# Reshaping a minibinder for ecotin

The target is ecotin from the Brucella/Ochrobactrum group.

Target sequence: MNMKVRHFLQMALVAASFGIPYGASAQDKTESEKNLAAFPAAPAGSYRYVIHLPPLEKEQDAKVEIIAGRNTTVDCNISWFGGSLTPSTIEGWGFDYFTLTASDRMSGTLMACPPDSKRTAFVPVRGENFMLRYNSRLPIVIYAKDGLEIRYRIWRPSDETHNAQRG

Starting binder sequence: GIILSPPQMDEDGNIYVTLEDGEIIYVFPGEDNSRTKRSRLPDRETGELVEWELTPEFDEDDNLILLIAIPVD

All structures and changes in binding described here are computed, and none has been checked by experiment.

## The binder's sixth strand and N-terminal loop

Binder Ile68, on strand 6, only grazes the target's Trp80, Gly108 and Thr109. What does I68H do?

It comes out behind the starting design in the prediction and is dropped. The variant cannot be placed reliably on ecotin, so no contacts explain the loss, though a polar ring may fit poorly here.

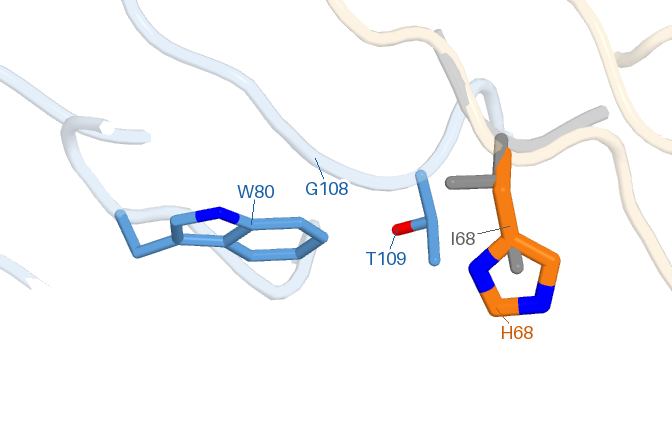
I68H beside target Trp80, Gly108 and Thr109, with the old side chain gray, the new one orange and target residues blue. Each close-up shows one of several predicted models, with close polar atoms joined by dashes; the text follows the consensus of the predictions, so the two can differ.

Binder Ile3 has no lasting contact, while Asp43 forms a salt bridge with target Arg105. How does I3V with D43P compare with the template, the best design so far?

Predicted affinity falls, and the binding position becomes uncertain. Proline removes a charge and could distort strand 4, but the two mutations are not tested separately.

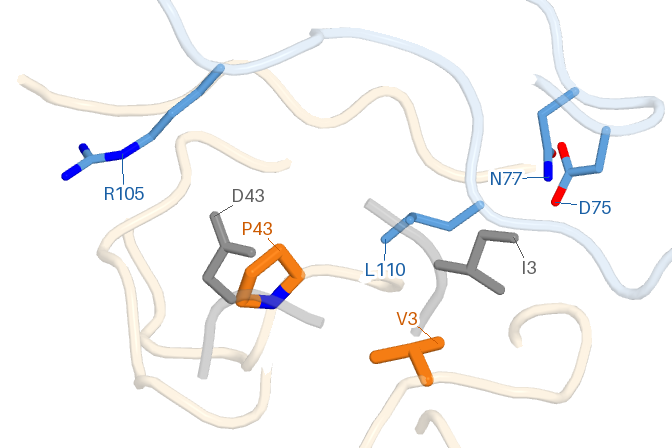
D43P and I3V with target Asp75, Asn77, Arg105 and Leu110.

Neither Ile2 nor Ile3 of the binder steadily touches ecotin. What follows from I2T with I3T?

Predicted binding is about level, and the template stays. The threonines find no steady partners either, suggesting that this tip contributes little at this stage.

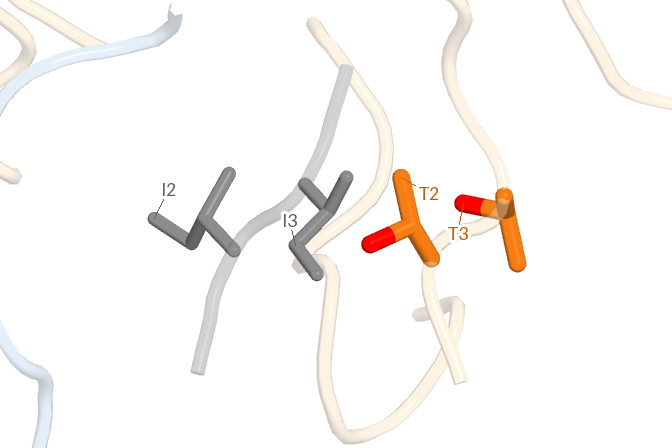
I2T and I3T, with the old binder laid onto the new pose and no target residue close enough to draw.

What if L4P, at a binder residue with no regular contact, accompanies I68V, where isoleucine brushes target Trp80, Gly108 and Thr109?

The prediction hardly moves, and neither mutation is kept. Val68 rests against the target's Trp80, so a smaller hydrophobic side chain seems tolerated.

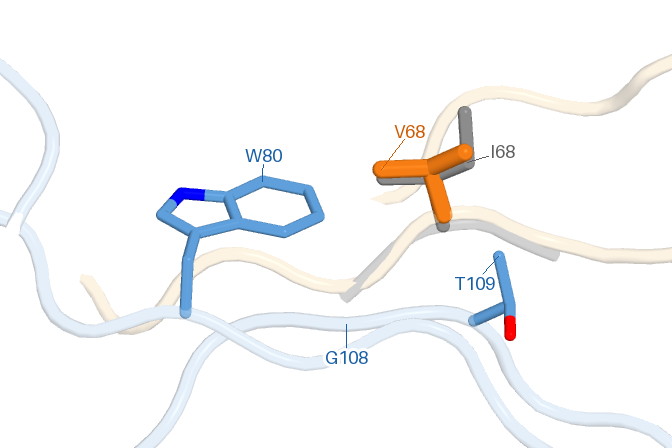
I68V with target Trp80, Gly108 and Thr109.

Binder Pro7 skims target Leu110, and binder Ile68 still lies loosely by target Trp80. How does P7G with I68T fare?

The pair is predicted to diminish binding, and no dependable complex emerges. Glycine may loosen the loop, or position 68 may dislike polarity, which would fit the histidine and valine variants too.

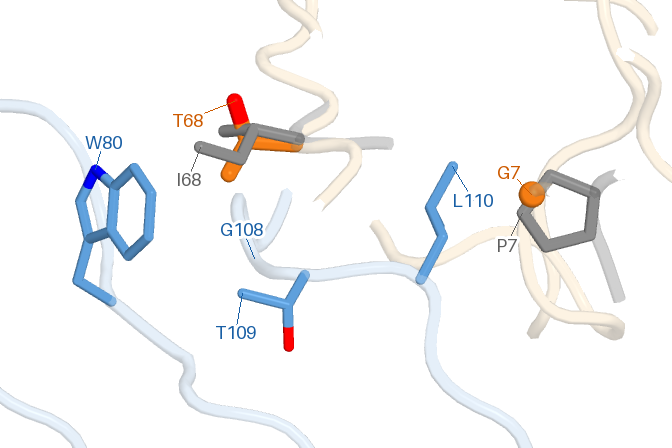
I68T and P7G with target Trp80, Gly108, Thr109 and Leu110.

## Along the target from Met106 to Ala112

Glu45 sits in a binder loop without a consistent partner on ecotin. Does E45Q matter?

Predicted affinity rises, and this variant becomes the template. Gln45 lies against target Met106. A neutral amide probably suits that hydrophobic neighbor better than a carboxylate of similar size.

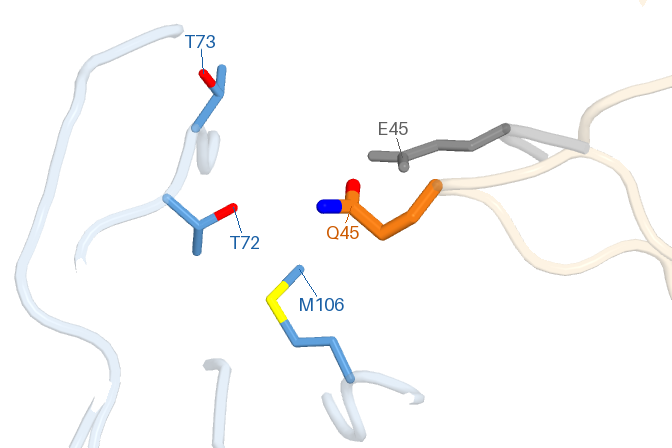
E45Q with target Thr72, Thr73 and Met106.

Binder Pro6 touches target Ala112, whereas binder Arg35 has no stable contact. What comes of P6A with R35K?

The variant comes out ahead in the prediction, and both mutations carry forward. Ala6 still meets Ala112 and Lys35 remains unengaged, so the contacts neither explain the gain nor assign it to one mutation.

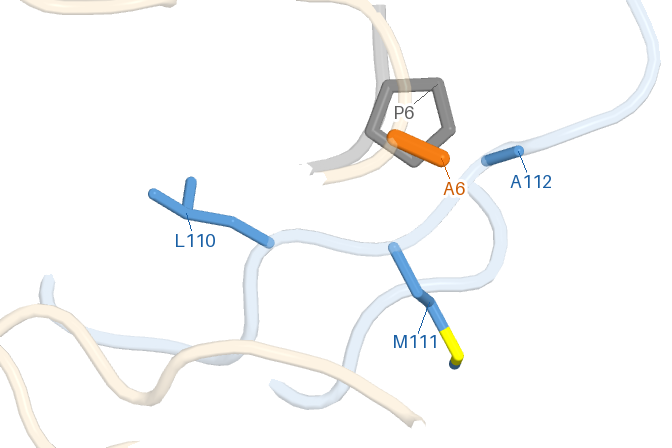
P6A with target Leu110, Met111 and Ala112.

On strand 6, binder Ala69 shares a backbone hydrogen bond with target Gly108 and rests on target Leu110. What is the effect of A69L?

It is predicted to boost binding and joins the template. Leu69 keeps both interactions, while binder Pro7 settles onto Leu110 and binder Ile68 loses its packing against target Trp80. The larger side chain plausibly encloses Leu110 more fully.

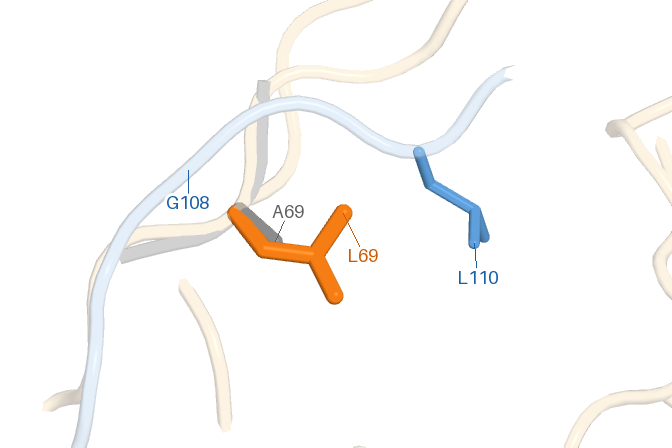
A69L with target Gly108 and Leu110.

The binder's loop residue Arg44 has a salt bridge to target Asp75, a hydrogen bond to the Thr109 backbone and contact with Leu110. What happens with R44T?

Predicted affinity is essentially unchanged, and the template retains arginine. Thr44 holds none of those contacts. Perhaps the cost of immobilizing and desolvating arginine offsets much of what they provide.

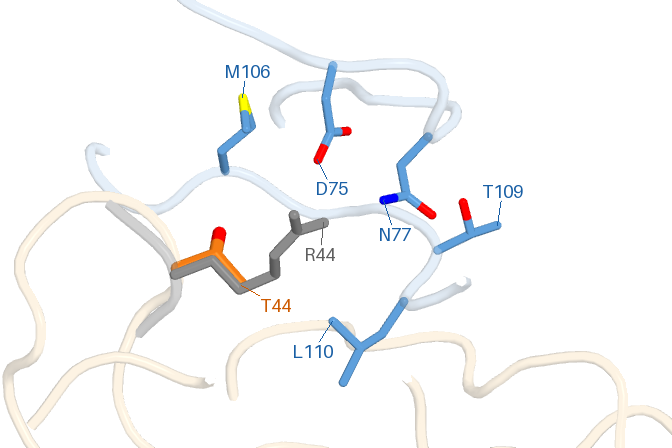
R44T with target Asp75, Asn77, Met106, Thr109 and Leu110.

Binder Pro7 and Leu67 both press against target Leu110, and Leu67 also pairs with its backbone. Where does P7L with L67Q land?

It lands far behind in the prediction and is discarded. Leu7 still touches Leu110, and binder Ile68 regains target Trp80, but Gln67 keeps only the backbone bond. Lost hydrophobic cover on Leu110 is a likely cause, although removing the proline may contribute.

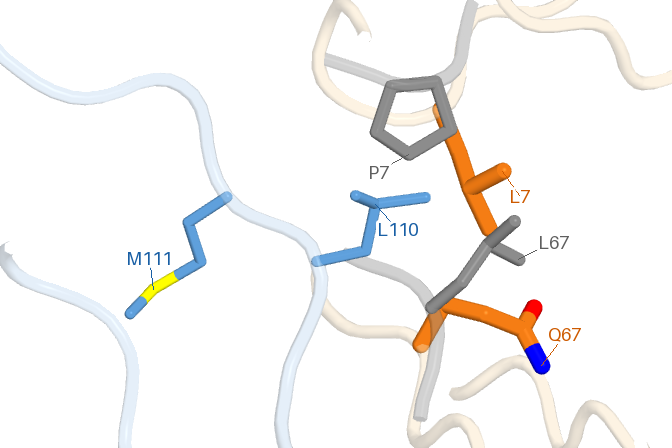
L67Q and P7L with target Leu110 and Met111.

Binder Leu66 lies across target Thr109 and Met111, next to Leu67 on target Leu110. How do L66F and L67F perform together?

Predicted affinity falls, so both leucines stay. Phe66 touches only Thr109, and Phe67 retains the backbone bond without the packing. Target Trp80 trades binder Ile70 for Ile68. Hydrophobicity alone appears insufficient, since at least one ring seems to fit less well than leucine.

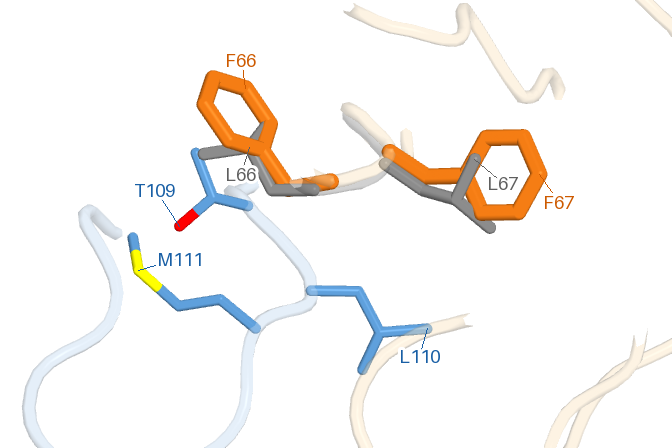
L66F and L67F with target Thr109, Leu110 and Met111.

## Target Arg105 and the edges of the site

Binder Val50, on strand 5, leans on target Arg105, while the binder's loop residue Pro29 makes no steady contact. What does P29S with V50A bring?

Modeled affinity rises, giving a new template. Ala50 still touches Arg105, binder Trp52 now joins it, and binder Asp73 hydrogen-bonds to target Ser103. Trimming valine may make room for the tryptophan, though a contribution from P29S cannot be excluded.

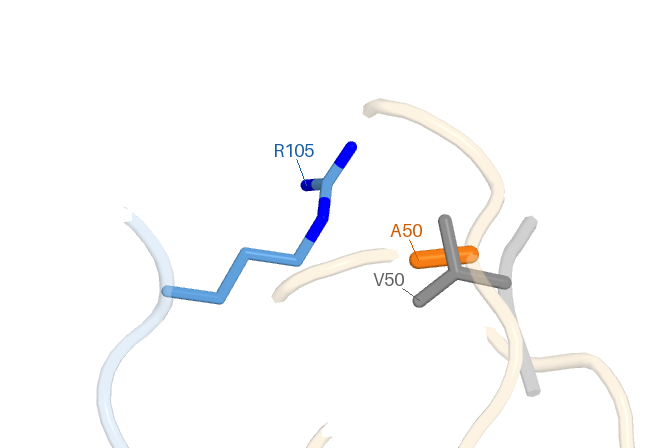
V50A with target Arg105.

Binder Ala6 now nestles against target Met111 and Ala112. How does A6T compare?

It comes out behind in the prediction and is not adopted. Thr6 touches Ala112 and hydrogen-bonds to its backbone but leaves Met111, and binder Asp43 and Glu48 lose their salt bridges to target Arg105. The branched side chain may shift the binder enough to disturb contacts elsewhere.

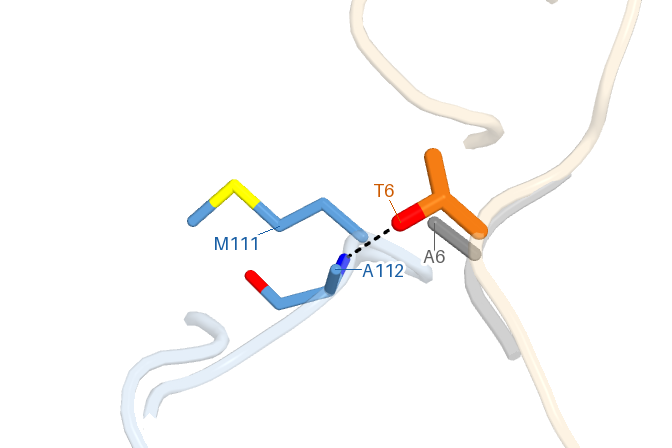
A6T with target Met111 and Ala112.

In this template, binder Gln45 contacts target Met106 and hydrogen-bonds to the backbone of target Thr73. What does Q45D change?

The mutation is predicted to diminish binding. Asp45 lacks the hydrogen bond and scarcely reaches Met106. Binder Arg44, Glu48 and Asp73 also lose their links to target Asp75, Arg105 and Ser103, respectively. Shorter reach and negative charge could both be responsible.

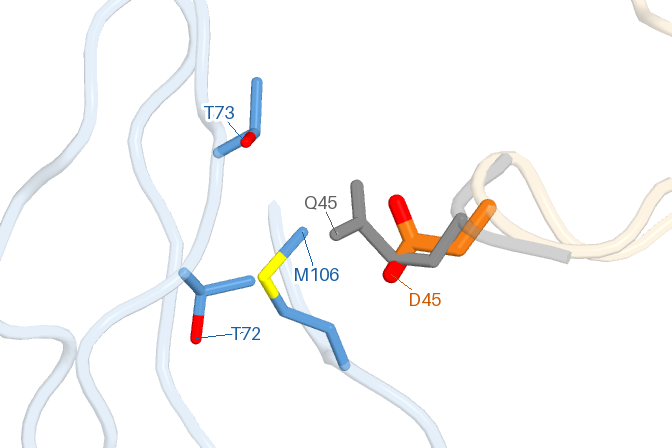
Q45D with target Thr72, Thr73 and Met106.

Binder Arg44 still pairs with target Asp75 and touches target Leu110. What about R44H?

Computed affinity falls, and arginine remains. His44 contacts target Met106 instead, and binder Asp73 releases target Ser103. Because threonine is tolerated in an earlier template, an awkwardly placed ring is a likelier explanation than the missing salt bridge alone.

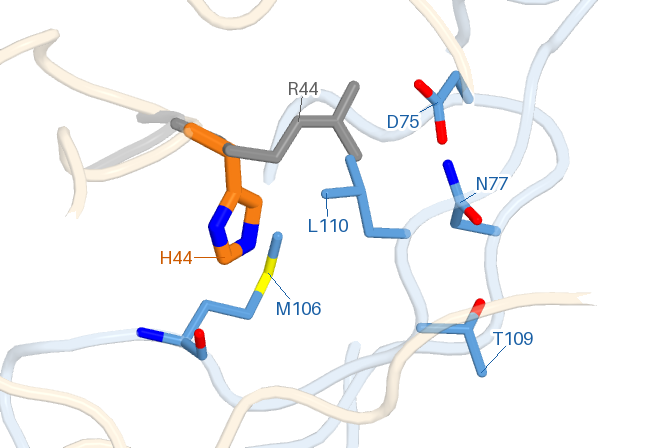
R44H with target Asp75, Asn77, Met106, Thr109 and Leu110.

Binder Pro71, on strand 6, sits against target Arg105 and Ser107. Which way does P71L move the prediction?

The variant comes out behind the template in predicted binding. Leu71 touches Arg105 and makes a backbone hydrogen bond to Ser107, and binder Asp43 gains packing on Arg105. However, binder Trp52 leaves Arg105 and binder Asp73 leaves target Ser103. Compact, rigid proline may keep these neighbors better arranged.

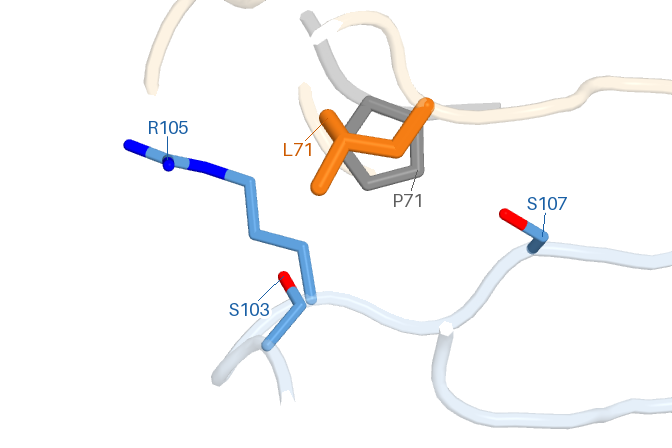
P71L with target Ser103, Arg105 and Ser107.

Binder Glu48 forms a salt bridge with target Arg105, and binder Ile70 rests on target Trp80. What results from E48W with I70S?

Predicted affinity falls sharply, and the template is unchanged. Trp48 finds no lasting partner, and Ser70 merely grazes target Ser107. Arg105 gains a backbone hydrogen bond from binder Glu51 but loses binder Asp43 and Trp52. Lost charge pairing and lost hydrophobic packing may both matter, in unknown shares.

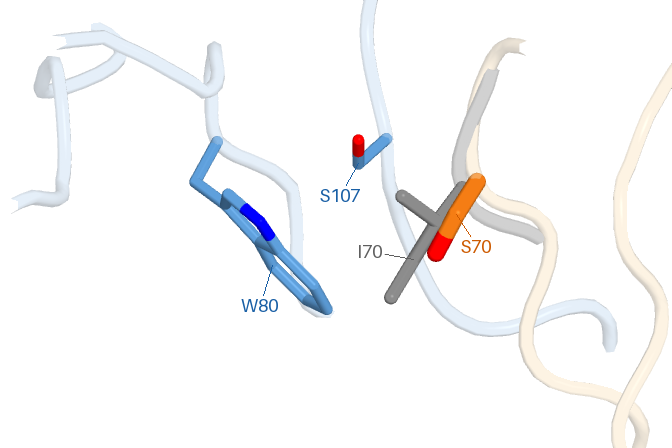
I70S with target Trp80 and Ser107.

With binder Gln45 touching target Met106 and bonded to the backbone of target Thr73, what does the reversion Q45E do?

It is predicted to diminish binding, so glutamine stays. Glu45 keeps Met106 but not the hydrogen bond. Binder Asp43 and Glu48 lose their bridges to target Arg105, and binder Leu69 slips off target Leu110. Since both acids trail glutamine, its neutrality and ability to donate a hydrogen bond probably matter beyond length alone.

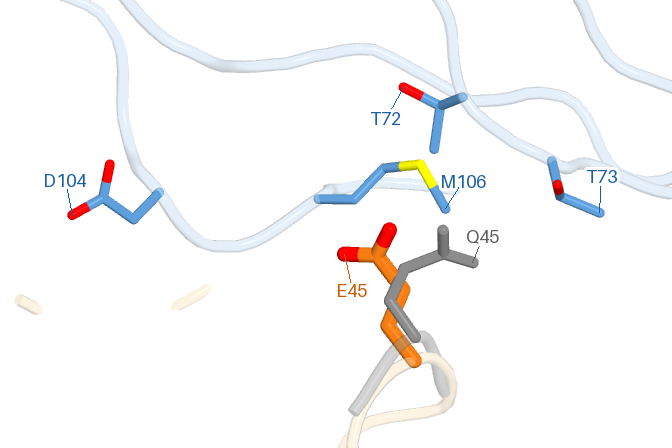
Q45E with target Thr72, Thr73, Asp104 and Met106.

## The whole interface

The best design carries P6A, P29S, R35K, E45Q, V50A and A69L. It comes out far ahead of the start in the prediction, with a confidently modeled interface.

Final binder sequence: GIILSAPQMDEDGNIYVTLEDGEIIYVFSGEDNSKTKRSRLPDRQTGELAEWELTPEFDEDDNLILLILIPVD

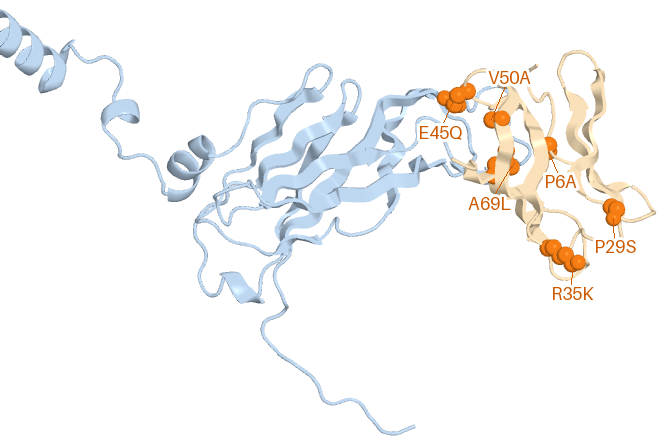
The final complex, with the target pale blue, the binder pale orange and side chains that differ from the start as orange spheres.

The predictions favor a binder strand that pairs through positions 67 and 69 with the backbone of target Leu110 and Gly108. Leucines at binder positions 66, 67 and 69, helped by Pro7, cover the target from Thr109 to Met111, and hydrophobic Ile70 meets target Trp80.

Around target Arg105, they favor the binder's acidic Asp43 and Glu48, with packing from a small residue at 50, Trp52 and Pro71. Binder position 45 does best with a neutral amide beside target Thr73 and Met106, and position 6 with alanine. Among the retained mutations, only E45Q and A69L show a predicted benefit on their own.

The predictions argue against acids at binder position 45, threonine at 6, histidine at 44 or 68, and leucine at 71. Paired mutations suggest, less certainly, avoiding polar residues at 67, 68 and 70, aromatic rings at 66 and 67, and removal of either acid facing target Arg105.